Client: The target is an RCK C-terminal domain-containing protein from Bacillota.

Target sequence: MEDIRDCKGRLACKGNATTGFIEIAYKRCKTSTQIPIGGRLKIERDDVVTIVLRPNNSTFHVESHVQAA

Starting nanobody sequence: QWQLVESGGGLVQAGGSLRLSCTASGFTIGDRAMAWYRQTAGNEREWVAFIDPGGTTDYAKSVKGRFTISRDNAKNTVYLQMNSLKPEDTAVYYCATADGSSGYYLFAHWGQGTPVTVSS

This is the structural model for those sequences.
């Protein structure tokens, strides 16, 4: 499981590109899912959008930006 | 002061070809991952093509075999050669570069985009 960070350096989620498993922990909840190759997951926290793309079994491609409030 | 400037967009007929350029300033691209994304109105950006520092490339399924990403380190420029264009390729095309992160690529620096219209 790799720590995937947003453009502000905060932990957005944990993921495993080989399996497609993604885990997001917030307060007392863990949310988990598995995304297929070619799949994507959007994470919004405050003013930051982070999009995790799984293009292959080797690594994630992550887009992260600040959006207008 | 990092900048990525895309160029080469325009109007082209279906079946035609177009080459996009993305020139970096304020940093060198030779040791970075570079990518092309595209966006249509009302939709989120869609990944199109990727090239890693070692020259390994990857493509979205919808463009594989038609588009080619390449890099010229001497010109600090990345290219997207688009062949066999289809109307669904109509979008604003963005160039992006990734910050080095362990285990993944973080695309946090973007150009302004260059519009491409493919008419039927």
């Amino acid at each position: 499981m790799e720590d995937i960070r947003d453009c502000k350096g905060r932990l957005a989620c944990k993921g495993n590109a080989t399996t497609g498993f993604i885990e997001i922990a917030y307060k007392r909840c863990k949310t988990s899912t598995q995304i297929p190759i070619g799949g994507r997951l959007k994470i919004e926290r405050d003013d930051v959008v982070t999009i995790v793309l799984r293009p292959n079994n080797s690594t994630f491609h992550v887009e992260s930006h600040v959006q207008a409030a | 002061q990092w900048q990525l400037v895309e160029s080469g967009g325009g109007l082209v007929q279906a079946g035609g070809s177009l080459r996009l350029s993305c020139t970096a300033s304020g940093f060198t691209i030779g040791d970075r991952a570079m990518a092309w994304y595209r966006q249509t109105a009302g939709n989120e950006r869609e990944w199109v093509a990727f090239i890693d520092p070692g020259g390994t490339t990857d493509y979205a399924k919808s463009v594989k075999g038609r588009f080619t990403i390449s890099r010229d380190n001497a010109k600090n420029t990345v290219y997207l050669q688009m062949n066999s264009l289809k109307p669904e390729d109509t979008a604003v095309y963005y160039c992006a570069t990734a910050d080095g992160s362990s285990g993944y690529y973080l695309f946090a620096h973007w150009g302004q985009g260059t519009p491409v219209t493919v008419s039927s």

Consultant: Nothing here is measured; every structure and every effect on binding is a computed prediction.

Client: The binder's Leu106, in CDR3, rests against target Val62. Would p.Leu106Ala make the binder better?

Consultant: Probably not; it looks worse. The variant has no reliable placement on the target, perhaps because alanine is too short to cover Val62.

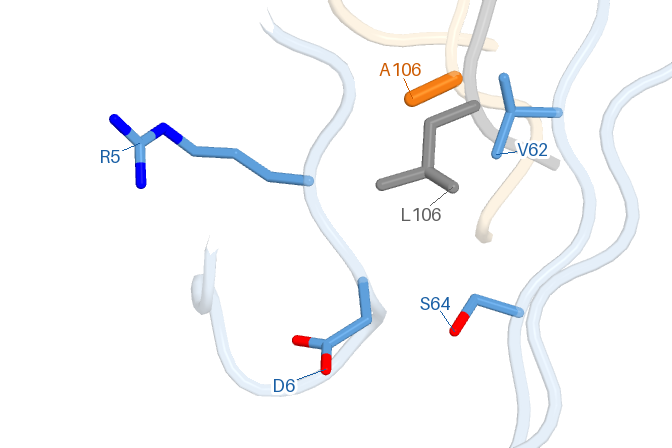
Close-up of p.Leu106Ala, with the old side chain gray, the new one orange, and target Arg5, Asp6, Val62 and Ser64 blue. Throughout, dashed lines are the polar contacts of just the one model drawn; the text goes by what most predictions agree on, which may be fewer bonds.

Client: Binder Phe107 lies against target His61 and makes backbone hydrogen bonds with Val62 and Ser64. What happens to affinity with p.Phe107Tyr and p.Leu106Arg together?

Consultant: Predicted affinity falls, and the binding geometry is uncertain. Added polarity may spoil the packing, but neither mutation can be blamed alone.

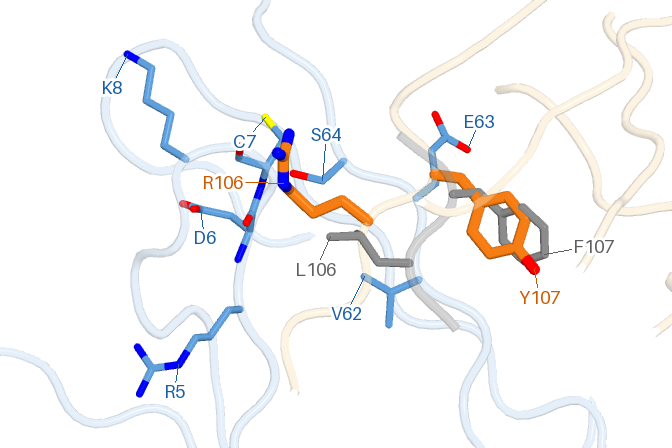
The p.Phe107Tyr and p.Leu106Arg variant laid onto the earlier design's pose, with target Asp6, Val62 and Glu63.

Client: What verdict would you give p.Phe107Ala, at that same contact with target His61?

Consultant: Unfavourable; expected binding goes down, and no trustworthy complex emerges. Alanine can still make backbone hydrogen bonds, so the missing ring is the likely cause.

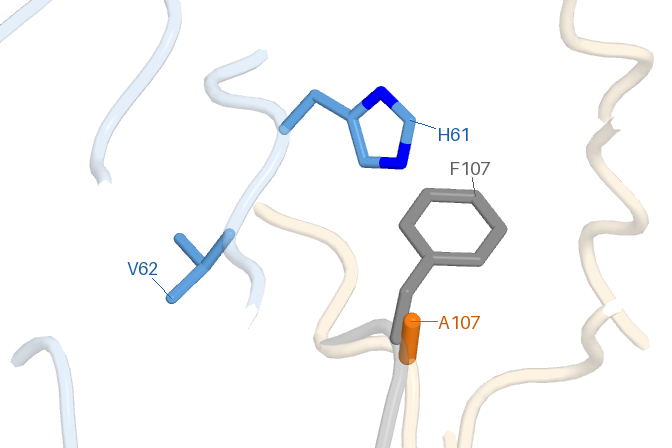
Mutation p.Phe107Ala with target His61 and Val62.

Client: Back at the leucine touching target Val62, would p.Leu106Val improve things?

Consultant: Probably not; it looks worse, with no dependable pose. Valine is hydrophobic too, which suggests that leucine's reach or shape matters.

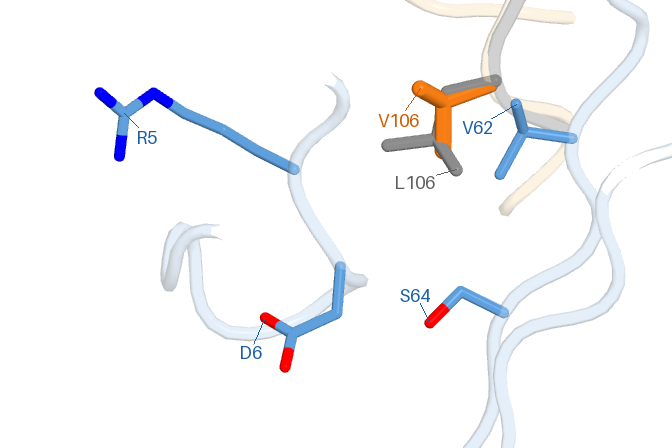
Mutation p.Leu106Val with target Arg5, Asp6, Val62 and Ser64.

Client: Binder Tyr104 nestles against target Ile4, Phe60 and Val62 and hydrogen-bonds to the backbone of Arg5. What do p.Tyr104Phe and p.Leu106Thr together do to affinity?

Consultant: Modelled affinity falls, and the new contacts are unclear. Losing the tyrosine hydroxyl, making position 106 shorter and polar, or both could be responsible.

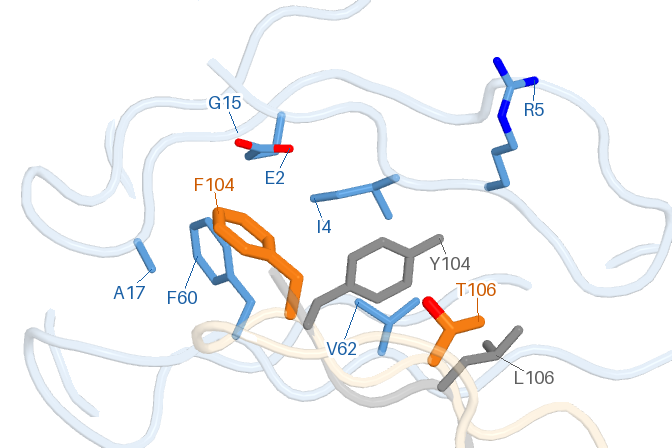
Mutations p.Tyr104Phe and p.Leu106Thr with target Ile4, Arg5, Phe60 and Val62.

Client: In CDR3, Gly100 has no lasting target contact, and Ala108 just grazes target Ser64. Your verdict on p.Gly100Ser with p.Ala108Tyr?

Consultant: Favourable; predicted binding goes up, and both enter the working design. Ser100 makes no stable contact, while Tyr108 only brushes target Cys7 and Ser64. Elsewhere, binder Ser102 gains a hydrogen bond to target Glu2, binder Gly103 pairs backbones with target Phe60, and binder Trp47 loses contact with target Pro55. The loop may settle better, though this step cannot separate the two mutations.

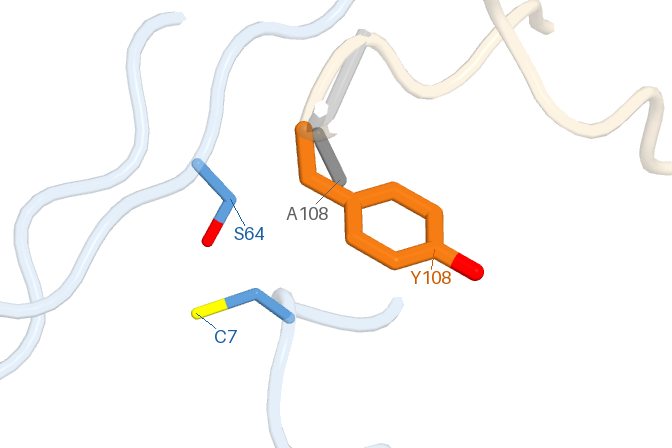
Mutation p.Ala108Tyr with target Cys7 and Ser64.

Client: Binder Tyr105 leans on target Thr59, and its backbone hydrogen-bonds with those of Phe60 and Val62. Would p.Tyr105Asn help?

Consultant: Probably not; it looks far worse, with no convincing placement. Asparagine offers less packing surface and may be less suited to this strand-like pairing.

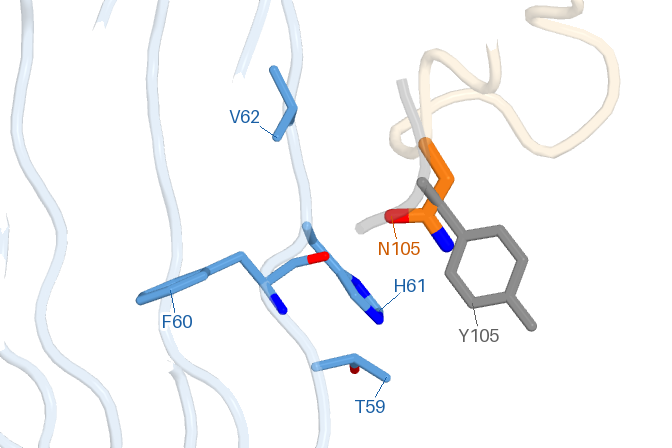
Mutation p.Tyr105Asn with target Thr59, Phe60, His61 and Val62.

Client: What happens to affinity if that tyrosine changes through p.Tyr105Arg instead?

Consultant: Computed affinity falls sharply, and the pose is again unresolved. A long, flexible, charged side chain seems no substitute for a flat ring against target Thr59.

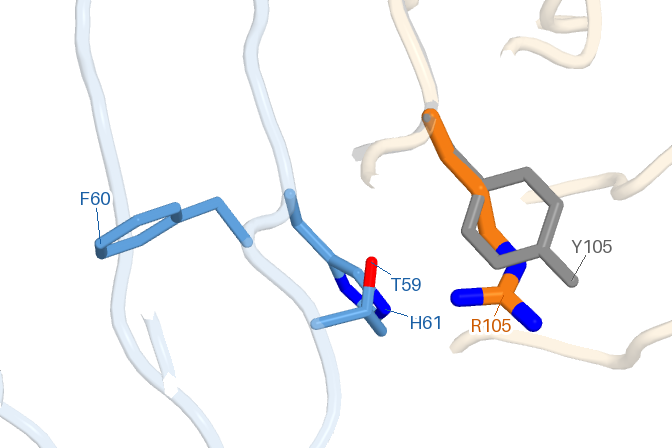
Mutation p.Tyr105Arg with target Thr59, Phe60 and His61.

Client: Binder Leu106 touches target Val62, and binder Tyr108 skims target Cys7 and Ser64. How do you judge p.Leu106Ala with p.Tyr108His?

Consultant: Unfavourable; expected binding goes down, with no reliable contacts to read. The alanine already looks harmful alone, so histidine's own effect is unknown.

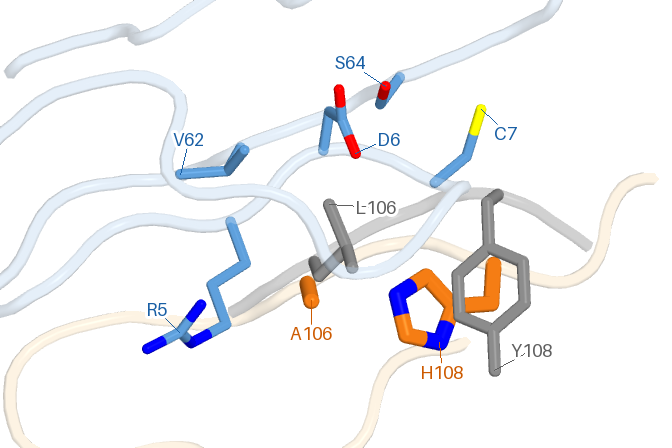
Mutations p.Leu106Ala and p.Tyr108His with target Cys7, Val62 and Ser64.

Client: Binder Ser102 hydrogen-bonds to target Glu2. Would p.Ser102Asp make the binder better?

Consultant: Probably not; it looks worse. Aspartate touches Glu2, but the hydrogen bond is gone and two negative charges sit close together, probably repelling each other.

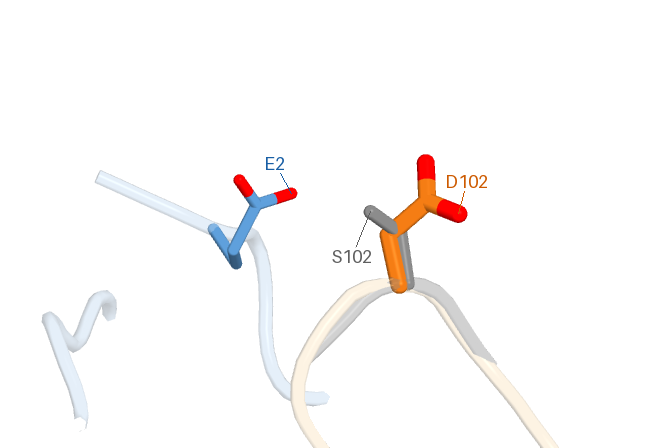
Mutation p.Ser102Asp with target Glu2.

Client: Pro53, in CDR2, has no persistent contact with the target. What happens to affinity with p.Pro53Ser?

Consultant: Predicted affinity rises, so the working design takes it. Ser53 makes no lasting contact either, but binder Trp47 regains its packing against target Pro55. Removing proline's constraint may let CDR2 and its neighbours adjust.

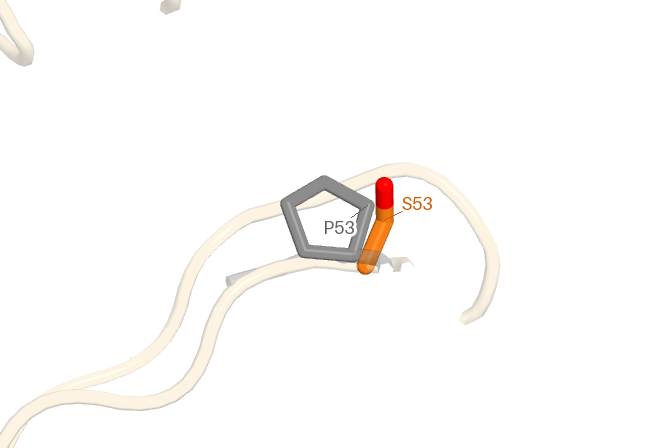
Mutation p.Pro53Ser, with no target residue near enough to draw.

Client: Ser101, in CDR3, also lacks a steady partner on the target. What is your verdict on p.Ser101Tyr?

Consultant: Favourable; modelled binding goes up, and the mutation is kept. Tyr101 finds no steady partner either, so the contacts do not explain the gain.

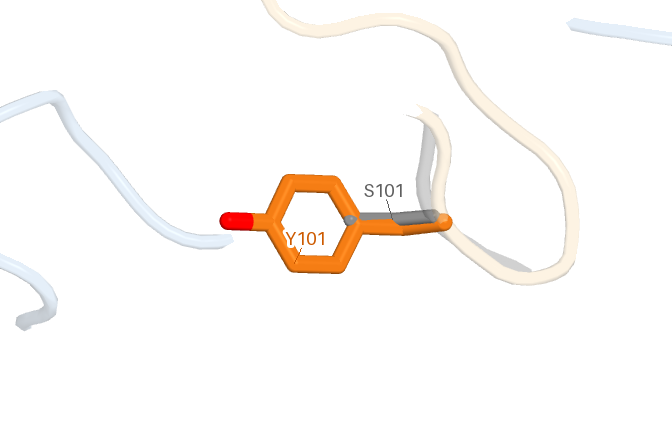
Mutation p.Ser101Tyr, with no target residue within drawing range.

Client: Would p.Tyr104Asn help, where the binder's ring meets target Ile4, Phe60 and Val62?

Consultant: Probably not; it looks much worse, and no credible pose remains. A small polar amide presumably cannot cover that hydrophobic patch.

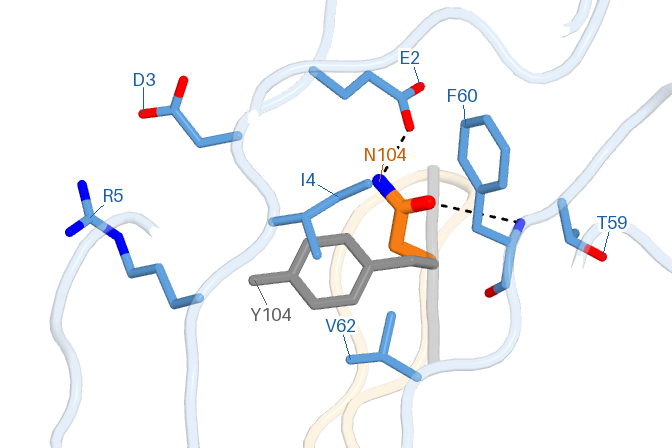
Mutation p.Tyr104Asn with target Ile4, Arg5, Phe60 and Val62.

Client: Binder Gly103 shares a backbone hydrogen bond with target Phe60. How does affinity respond to p.Gly103Asn?

Consultant: It is predicted to fall. Asn103 keeps that bond, and both touches and hydrogen-bonds to target Glu2, but binder Ser102 loses its own bond to Glu2. The exchange may be a poor one, or the loop may need glycine's flexibility.

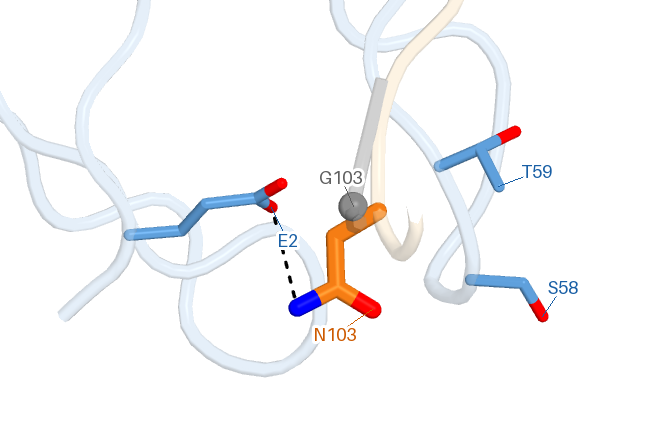
Mutation p.Gly103Asn with target Glu2, Ser58 and Thr59.

Client: What verdict would you give p.Phe107Val, at the binder's ring beside target His61?

Consultant: Strongly unfavourable; computed binding goes far down, and the placement is uncertain. Taken with the alanine variant, this suggests that a smaller aliphatic group cannot replace the ring against His61.

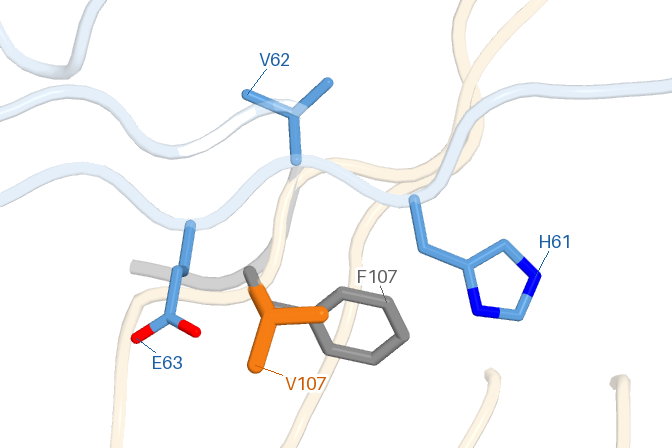
Mutation p.Phe107Val with target His61, Val62 and Glu63.

Client: In the working design, Tyr108 only lightly touches target Ser64. Would p.Tyr108Arg make the binder better?

Consultant: Probably, yes, and it is carried forward. Arg108 hydrogen-bonds to the backbone of target Cys7, while binder Phe107 loses its backbone bond with target Ser64. Arginine's reach to that target loop plausibly outweighs the loss.

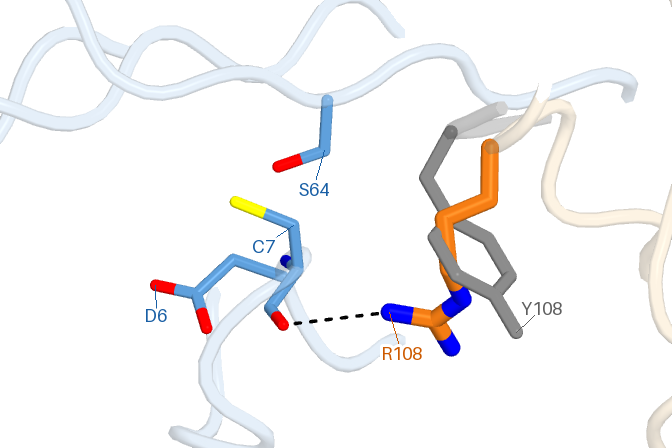
Mutation p.Tyr108Arg with target Asp6, Cys7 and Ser64.

Client: Which design comes out best overall?

Consultant: The one carrying p.Pro53Ser, p.Gly100Ser, p.Ser101Tyr and p.Ala108Arg relative to the start. It is predicted to bind far better than the starting design, with a confidently modelled interface.

Its sequence: QWQLVESGGGLVQAGGSLRLSCTASGFTIGDRAMAWYRQTAGNEREWVAFIDSGGTTDYAKSVKGRFTISRDNAKNTVYLQMNSLKPEDTAVYYCATADSYSGYYLFRHWGQGTPVTVSS

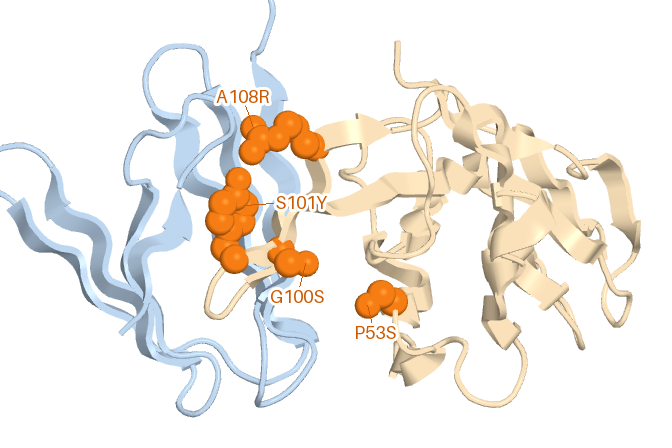
The whole final complex, with the target pale blue, the binder pale orange, and side chains that differ from the start as orange spheres.

Client: So what does this target want from a binder?

Consultant: The predictions favour a CDR3 that pairs its backbone with the target strand at Phe60 and Val62. Along that stretch of the binder, they favour aromatic Tyr104 over target Ile4, Phe60 and Val62, aromatic Tyr105 against target Thr59, a full-length hydrophobic Leu106 on target Val62, and the ring of Phe107 against target His61.

On either side, they prefer a neutral serine at binder position 102 for target Glu2, glycine at 103, and arginine at 108 to reach the backbone of target Cys7. Binder Ser53 and Tyr101 are favoured without steady contacts, while Ser100 is never assessed alone.

Other binder residues extend the modelled interface, though no step varies them. Glu44 forms salt bridges with target Arg40 and Lys42, and Arg45 with target Glu63. Trp47 and Phe50 meet target His61, Asp58 hydrogen-bonds to target Asn56, and Trp110 rests on target Glu63.

In the binder, the predictions argue against shortening Leu106, giving up the rings at 104, 105 or 107, putting asparagine at 103, or placing a negative charge at 102 beside target Glu2.